Side-chain swaps in a minibinder against an actinomycete regulator domain

The target was the HTH-type transcriptional regulator MT1864/Rv1816-like C-terminal domain-containing protein from Actinomycetes.

Target sequence: MVAHVLDELADRVAAALAGRAGKDALVAFATAYREFAKAHPGRYAATQPRLDPQKATPEVVAAGRRHAELTRAILRGYGVPESEQTPAVRLLSSTFHGYVTLEIAGGFAHTGDVDASWSRILDALDVTLRNWPTD

Starting binder sequence: SAEVSRLLAEARRLTRLARANPGDDDLRAAAKAEIDDLFQDAYNEFTRGGGDEDDERQIVDFIEFYNS

Modelled complex:
């Protein structure tokens, strides 16, 4: 279950990234991620399970690595050095997870345009990644 | 990753502790709860921190150790 869902998300993200770099790749990744989570909130929740080493499998672990590698590919396209990849991955992952989790739960007020604020976040991430500290 | 390695080393230590005390239900329950937390933290660090092949191997090796 978890491995299949993680692989499906990775497939959607990989298809969206094909032939893109920089901001185009960031936006494509973020859009595919958000659309999957919104369309399939139960399946998205399955990608975030509390893992138990008794039930975990090598297949789940490998699927997780594949998703992380797609994220790192975006960062390499921005020129983020290998020594900085971990904090940059955490920035993207936490931002996307936090936003879509709140959005799915109905946590945003009716007074704001949710798509517009998402777009502003992507613009801010693009600026941040273009100016990421180098070695 | 040093963090994945550190988390899994502690999880291994607690697994051995629990195995050494088969009659101590409270100790074994506490160890299991902490092992589950450490494993989850290692997996989260692995997936959200960049996905390293060496980290993957360490996690898979721990799964085998824990279930042996």
């Amino acid at each position: 279950m978890v491995a299949h869902v993680l692989d499906e998300l990775a497939d959607r993200v990989a298809a969206a990234l094909a032939g893109r770099a920089g901001k185009d790749a960031l936006v494509a990744f973020a859009t595919a991620y958000r659309e999957f989570a919104k369309a399939h909130p139960g399946r998205y929740a399955a990608t975030q399970p509390r893992l138990d080493p008794q039930k975990a499998t090598p297949e789940v672990v490998a699927a997780g690595r594949r998703h992380a590698e797609l994220t790192r590919a975006i960062l390499r396209g921005y020129g983020v050095p290998e020594s900085e990849q971990t904090p940059a991955v955490r920035l993207l992952s936490s931002t996307f997870h936090g936003y879509v989790t709140l959005e799915i739960a109905g946590g945003f007020a009716h007074t704001g345009d949710v798509d517009a604020s998402w777009s502003r976040i992507l613009d801010a991430l693009d600026v941040t990644l273009r100016n990421w500290p180098t070695d | 990753s040093a963090e994945v390695s550190r988390l899994l080393a502690e999880a291994r230590r607690l697994t051995r502790l629990a195995r050494a005390n088969p009659g101590d239900d409270d100790l074994r329950a506490a160890a299991k709860a902490e092992i589950d937390d450490l494993f989850q933290d290692a997996y989260n660090e692995f997936t959200r921190g960049g996905g390293d092949e060496d980290d993957e191997r360490q996690i898979v090796d721990f799964i085998e150790f824990y279930n042996s």

All structures and binding outcomes here were predicted by computer rather than measured.

The first round applied p.Phe39Met, p.Phe46Tyr, p.Glu56Pro and p.Val60Ala to the starting binder, the initial template. On the binder's second helix, Phe39 lay against target Leu51, Asp52, Pro53 and Ala56, and Phe46 against Val61 and Arg65. On its third, Glu56 touched target Val61 and formed a salt bridge with Arg65, while Val60 touched Pro58 and Val61. This form was predicted to grip the target far less tightly. No reliable pose emerged, but proline probably strained the helix as well as removing a charge pair.

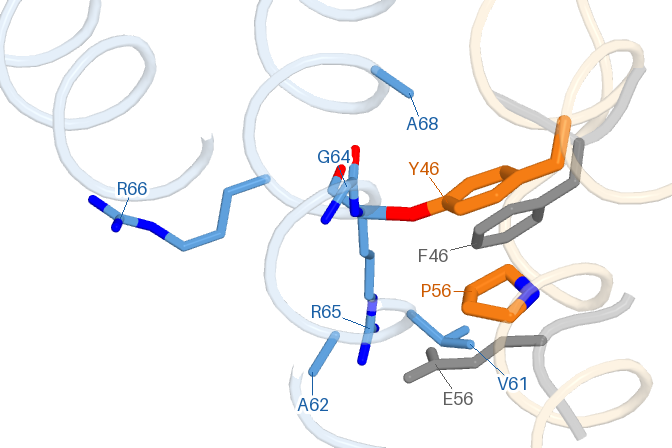
Binder swaps p.Phe46Tyr and p.Glu56Pro near target Val61 and Arg65, with old side chains gray, new ones orange and target residues blue. Only one of the repeated predictions is pictured each time, with dashes for its possible hydrogen bonds; the text goes by what most predictions agree on, which may be fewer bonds.

The second round combined p.Asp36Glu, p.Phe39Trp, p.Gly49Lys and p.Glu56Met. Besides changing Phe39 and Glu56, it replaced binder Asp36, near the like-charged target Asp52, and Gly49, whose backbone hydrogen-bonded to target Thr86. The modelled interface became much weaker, and its geometry uncertain. Methionine could not pair with target Arg65, and tryptophan may have crowded the target's loop.

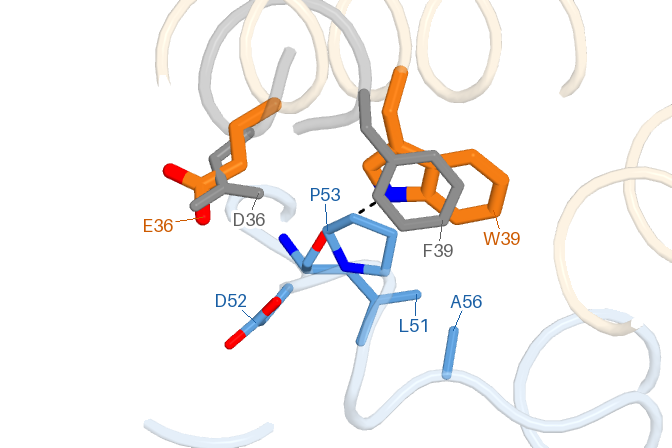
Swaps p.Phe39Trp and p.Asp36Glu beside target Leu51, Asp52 and Pro53.

The third round tried p.Gln40Met, p.Phe46Gln and p.Glu56Leu. Binder Gln40 rested on target Arg50 and hydrogen-bonded to the Leu51 backbone, while Phe46 and Glu56 shared target Val61 and Arg65. The swaps likely made a far looser binder than the template, according to a prediction that left the pose unresolved. Losing both the ring and the acid from one patch was a plausible cause.

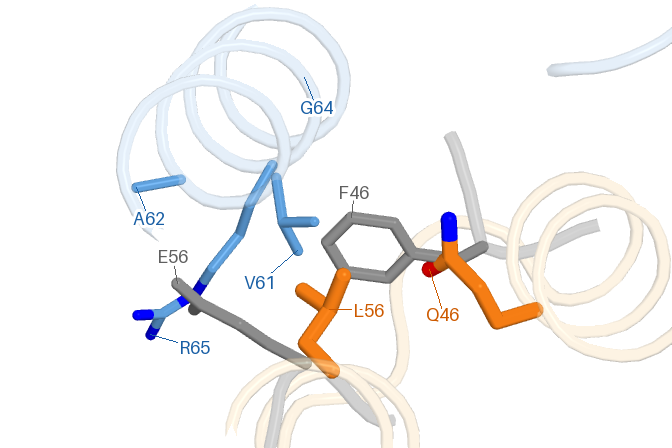
Swaps p.Glu56Leu and p.Phe46Gln beside target Val61 and Arg65.

The fourth round brought p.Gly50Arg, p.Phe62Leu, p.Ile63Leu and p.Asn67Gln. Binder Gly50 grazed target Ala68, Glu69, Arg72 and Val89. Phe62 touched target Pro53, Ile63 touched Ala56, and Asn67 hydrogen-bonded to the Pro53 backbone. Together the swaps pushed predicted binding sharply downward. Without a dependable pose none could be singled out, though arginine may have been too large for the glycine's place.

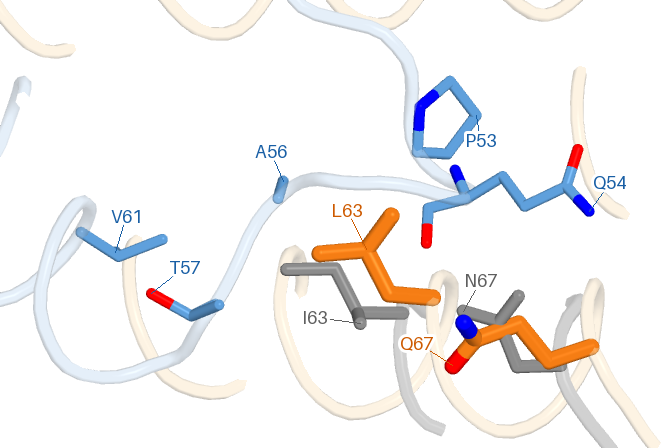
Swaps p.Ile63Leu and p.Asn67Gln laid onto the template's pose near target Pro53 and Ala56.

The fifth round paired p.Thr47Tyr with p.Val60Trp. Binder Thr47 sat against target Gly64, and Val60 against Pro58 and Val61. In predicted binding, this was a long step backward from the template. No trustworthy arrangement was found, perhaps because one or both large rings held the helices apart.

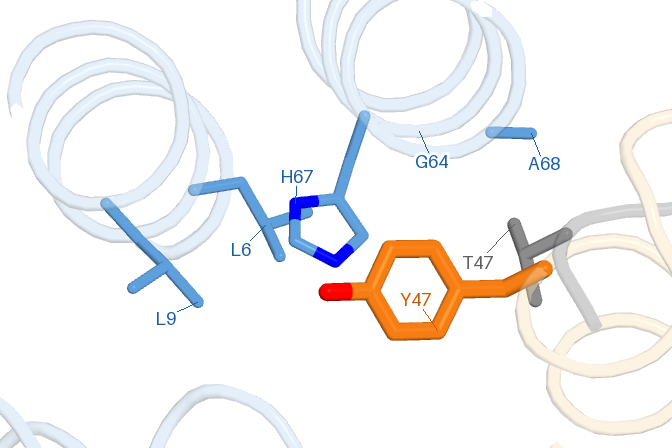
Swap p.Thr47Tyr near target Gly64, His67 and Ala68.

The sixth round introduced p.Gly49Leu, p.Gly50Ile, p.Glu56Asp and p.Asn67Ile. The binder's glycines lay by target Thr86 and Arg72, Glu56 paired with Arg65, and Asn67 bonded to Pro53. This form was predicted to hold the target much less tightly and had no settled pose. Aspartate kept the charge but shortened its reach, and an isoleucine side chain could not replace asparagine's hydrogen bond, so either might have contributed.

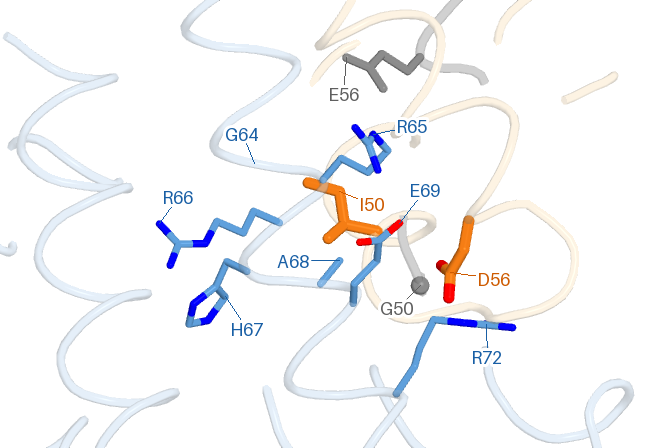
Swaps p.Glu56Asp and p.Gly50Ile laid onto the template's pose near target Arg65 and Arg72.

The seventh round made p.Tyr43Trp and p.Arg48Asp in the second helix. Binder Tyr43 packed only against target Leu51, while Arg48 brushed Thr86, Val89, Arg90, Ser93 and His97. The modelled interface became stronger, and both swaps entered the template.

Binder Trp43 now spanned target Leu51, Val60, Val61 and Gly64, and Asp48 touched Val89 and formed a salt bridge with Arg90. Binder Asp36 gained a backbone hydrogen bond with target Arg50, while Phe39 left target Asp52 and Phe62 left Pro53. The wider ring probably buried more nonpolar surface, and the charge reversal probably turned repulsion into attraction, though their shares could not be separated.

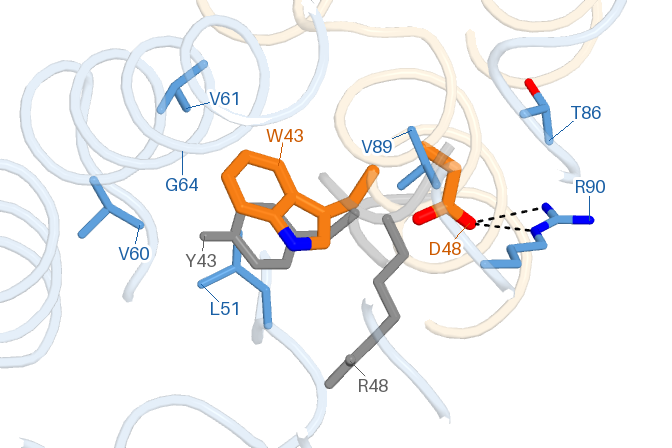
Swaps p.Tyr43Trp and p.Arg48Asp with target Leu51, Val61 and Arg90.

The eighth round tested p.Gln40Tyr, p.Glu53Asp and p.Asn67Ser. Binder Gln40 and Asn67 hydrogen-bonded to the backbone of the target's loop, and Glu53 skimmed target Arg65. The prediction pointed to a looser binder than the template. Binder Asp53 gained a salt bridge with Arg65, but Tyr40 kept only its packing on Arg50, and Ser67 had no lasting contact. The new charge pair apparently did not make up for losing both bonds to the loop.

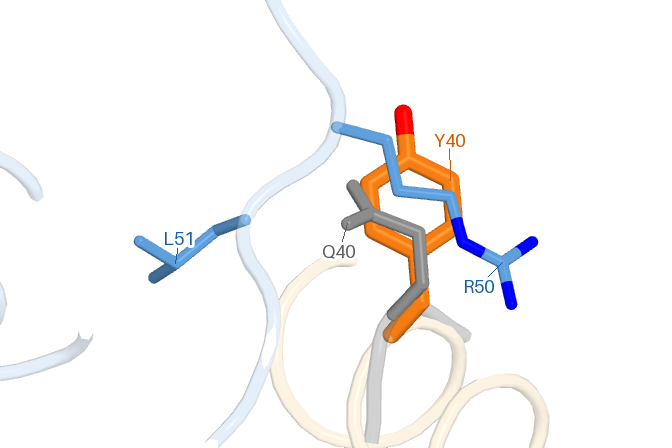
Swap p.Gln40Tyr beside target Arg50 and Leu51.

The ninth round combined p.Gln40Met, p.Gly50Ser, p.Tyr66Gly and p.Asn67Glu. Binder Tyr66 covered target Pro53 and Gln54, Gln40 and Asn67 bonded to the same loop, and Gly50 lay near target Arg72. These swaps drove predicted binding steeply downward, leaving no credible pose. Glycine removed a ring and favors helices poorly, which may have loosened the binder's end.

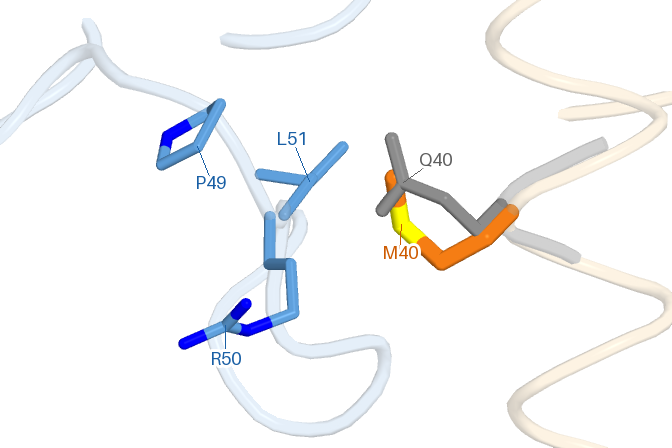
Swap p.Gln40Met near target Pro49, Arg50 and Leu51.

The tenth round tried p.Gly50Val, p.Glu56Arg and p.Ile59Leu. Binder Gly50 lay near target Arg72, Glu56 paired with Arg65, and Ile59 touched Val61. In predicted binding, this was a step backward. Binder Leu59 and Arg56 still touched Val61, and the backbones of Gly49 and Val50 bonded to Arg72. The salt bridge was gone, however, and placing a positive charge by target Arg65 was the likeliest cost.

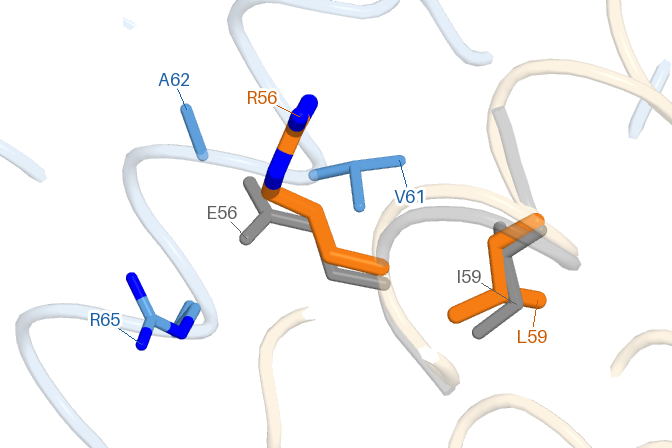
Swaps p.Glu56Arg and p.Ile59Leu beside target Val61 and Arg65.

The eleventh round paired p.Phe46His with p.Asn67Tyr. Binder Phe46 covered target Val61 and Arg65, and Asn67 bonded to the Pro53 backbone. This form was predicted to grip far less tightly, with no clear pose. Histidine may have been too polar for its patch, or tyrosine too long to keep the bond.

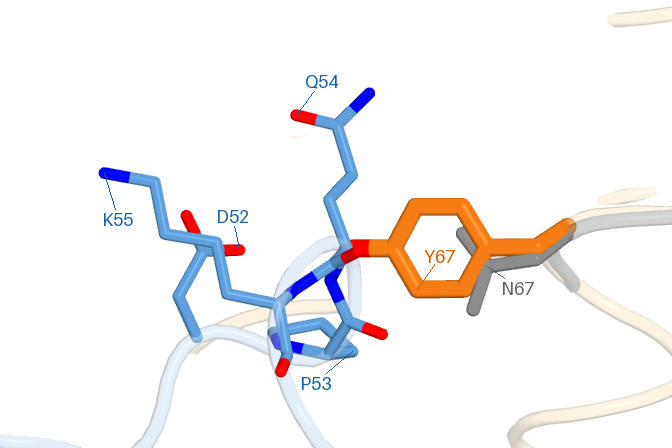
Swap p.Asn67Tyr laid onto the template's pose near target Pro53 and Gln54.

The twelfth round introduced p.Gln40His, p.Thr47Met and p.Asp61Ser. Binder Gln40 contacted target Arg50 and Leu51, Thr47 now only grazed Gly64, Ala68 and Val89, and Asp61 had no stable contact. The computed interface grew stronger, and all three swaps joined the template.

Binder Met47 packed against target Gly64, where a flexible nonpolar chain could plausibly fill the space beside a residue lacking a side chain. Ser61 stayed clear of the target. His40 rested on Arg50 without bonding to Leu51, so that bond appeared dispensable, which made Ser67 the stronger suspect in the eighth round.

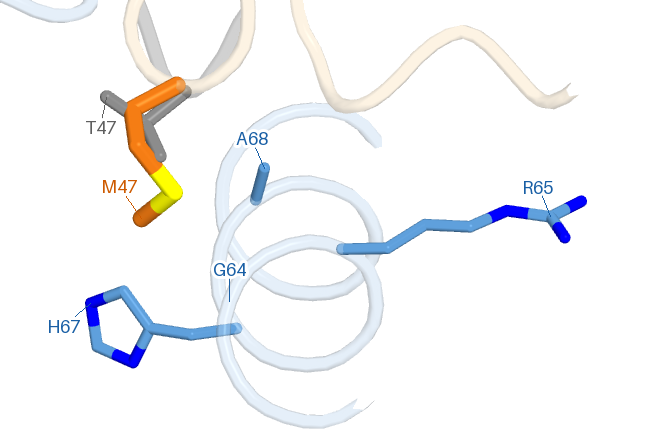
Swap p.Thr47Met beside target Gly64, His67 and Ala68.

The thirteenth round made p.Ala2Ser, p.Lys32Arg, p.Asp41Glu and p.Ile63Leu. Binder Ala2 and Asp41 had no regular contact, Lys32 brushed target Gln54, and Ile63 touched Ala56. The swaps likely made a tighter binder, by prediction, and all four were carried forward.

Binder Arg32 hydrogen-bonded to target Gln54, and Leu63 reached both Pro53 and Ala56, while Ser2 and Glu41 remained out of contact. Binder Phe46 added packing on target Gly64 and Asp48 on Val89, although Phe39 left Ala56 and Glu53 lost a salt bridge with Arg65. A closer fit around the target's loop probably explained the gain. It also suggested that Leu63 had not caused the fourth round's loss.

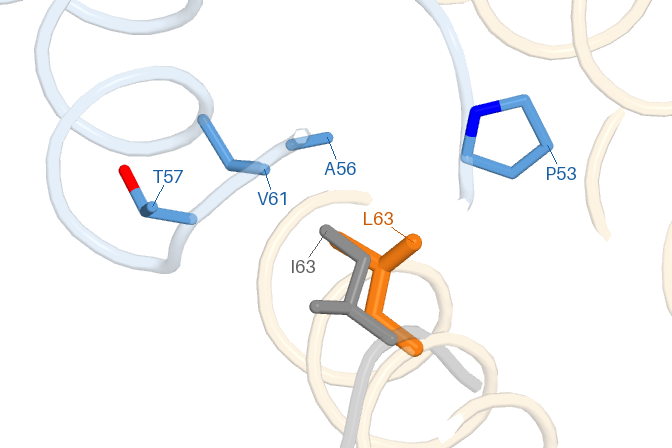
Swap p.Ile63Leu beside target Pro53 and Ala56.

The fourteenth round combined p.Arg32Asn, p.Phe46Leu, p.Asp48Gly and p.Asn67Met. Binder Arg32 and Asn67 bonded to target Gln54 and Pro53, Phe46 covered Val61, Gly64 and Arg65, and Asp48 paired with Arg90. Predicted binding fell steeply, and the pose became unreliable. Several anchors were probably lost at once.

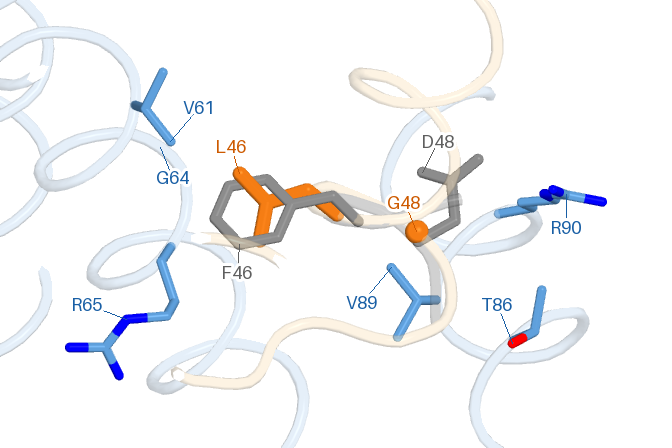
Swaps p.Phe46Leu and p.Asp48Gly near target Val61, Arg65 and Arg90.

The fifteenth round paired p.Asp36Glu with p.Tyr66Phe. Binder Asp36 had a backbone bond with target Arg50 and lay near Asp52, while Tyr66 covered Pro53 and Gln54. In predicted binding, this was a step back from the template. Both new residues kept those contacts, and Glu36 added Pro53, although binder Gly51 lost a backbone bond to target Arg72. The local contacts did not explain the decline.

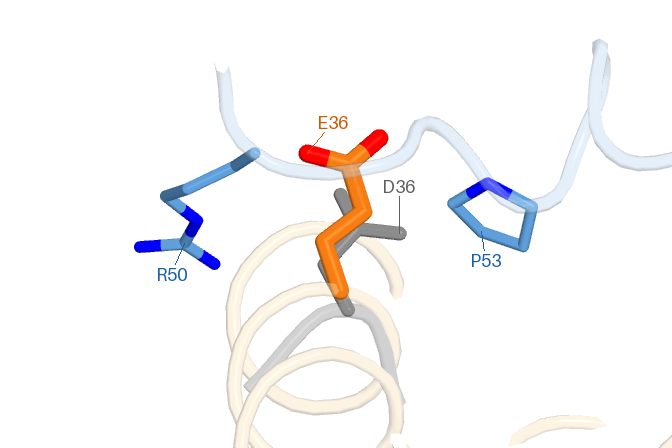
Swap p.Asp36Glu beside target Arg50 and Pro53.

The sixteenth round tested p.Glu45Thr, p.Gly51Ala and p.Glu56Lys. Binder Glu45 skimmed target Thr86, the loop residue Gly51 bonded to Arg72, and Glu56 touched Val61 and Ala62 while pairing with Arg65. This form was predicted to grip much less tightly, and no firm pose emerged. Lysine probably repelled Arg65, and alanine may have restricted the binder's turn.

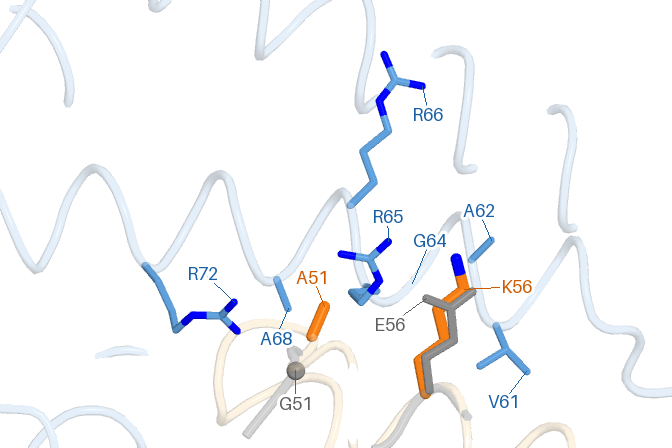
Swaps p.Glu56Lys and p.Gly51Ala laid onto the template's pose near target Arg65 and Arg72.

The seventeenth round tried p.Arg32Asn with p.Leu63Phe. Binder Arg32 bonded to target Gln54, and Leu63 sat on Pro53 and Ala56. The modelled interface became far weaker. Binder Asn32 made no lasting contact, and Phe63 left Pro53 to lie against target Gln54, Ala56, Thr57 and Pro58. More distant contacts with target Ala62, Arg72 and Val89 were also lost, suggesting that the larger ring, the missing bond or both had shifted the binder.

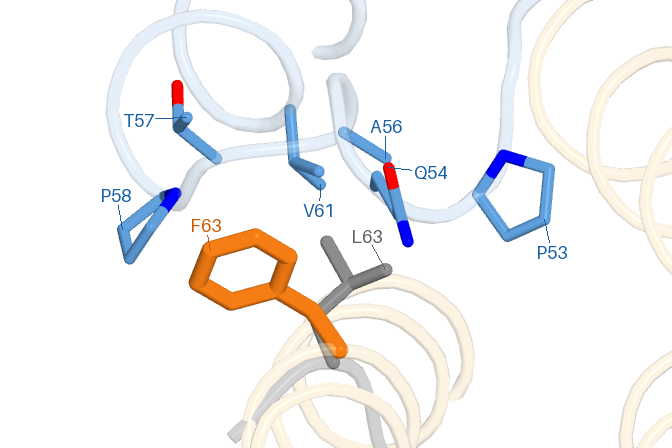
Swap p.Leu63Phe among target Pro53, Ala56, Thr57 and Pro58.

The eighteenth round brought p.Gly51Ser, p.Glu53Asp and p.Leu63Arg. Binder Gly51 bonded to target Arg72, Glu53 grazed Arg65, and Leu63 sat on Pro53 and Ala56. The prediction indicated a much looser binder than the template. Binder Ser51 still bonded to Arg72, and Asp53 and Glu45 gained salt bridges with target Arg65 and Arg90. Arg63 bonded to the Gln54 backbone and touched Ala56 and Thr57 but left Pro53, while other packing on target Ala62 and Gly64 disappeared. The added polar contacts apparently could not offset a poorer fit.

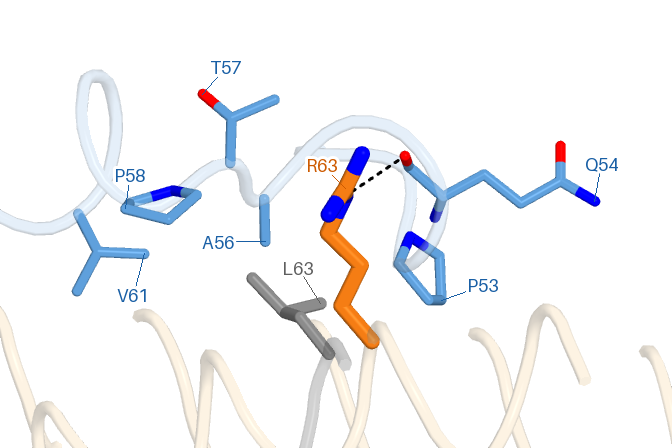
Swap p.Leu63Arg among target Pro53, Gln54, Ala56 and Thr57.

The thirteenth round's template was the best overall, with a confidently modelled interface and far better predicted binding than the start. It carried p.Ala2Ser, p.Lys32Arg, p.Gln40His, p.Asp41Glu, p.Tyr43Trp, p.Thr47Met, p.Arg48Asp, p.Asp61Ser and p.Ile63Leu.

Final binder sequence: SSEVSRLLAEARRLTRLARANPGDDDLRAAARAEIDDLFHEAWNEFMDGGGDEDDERQIVSFLEFYNS

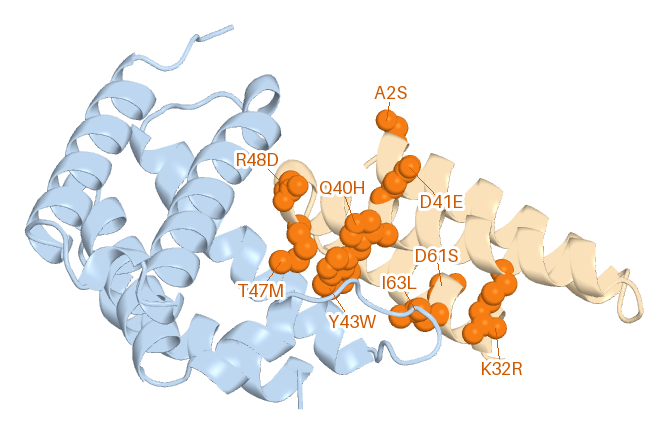
The whole final complex, with the target pale blue, the binder pale orange and side chains that differ from the start as orange spheres.

Because every round combined swaps, the preferences at single positions remained inferences. The predictions favored a nonpolar core of binder Trp43, Phe46, Met47, Ile59 and Val60 over the target helix bearing Pro58, Val61 and Gly64. Along the target's loop from Arg50 to Ala56, they favored packing by binder Phe39, Leu63 and Tyr66, with hydrogen bonds from Arg32 and Asn67. Around this core, they favored acids facing arginines: binder Asp37 with target Arg50, Asp48 with Arg90, and Glu56 with Arg65. Glycines at binder positions 50 and 51 offered backbone bonds to target Arg72.

The predictions disfavored every variant that replaced binder Phe46, Glu56 or Asn67, added side chains at positions 49 to 51, or put a residue larger than leucine at 63. Extra contacts did not raise predicted binding when they came at the expense of these anchors.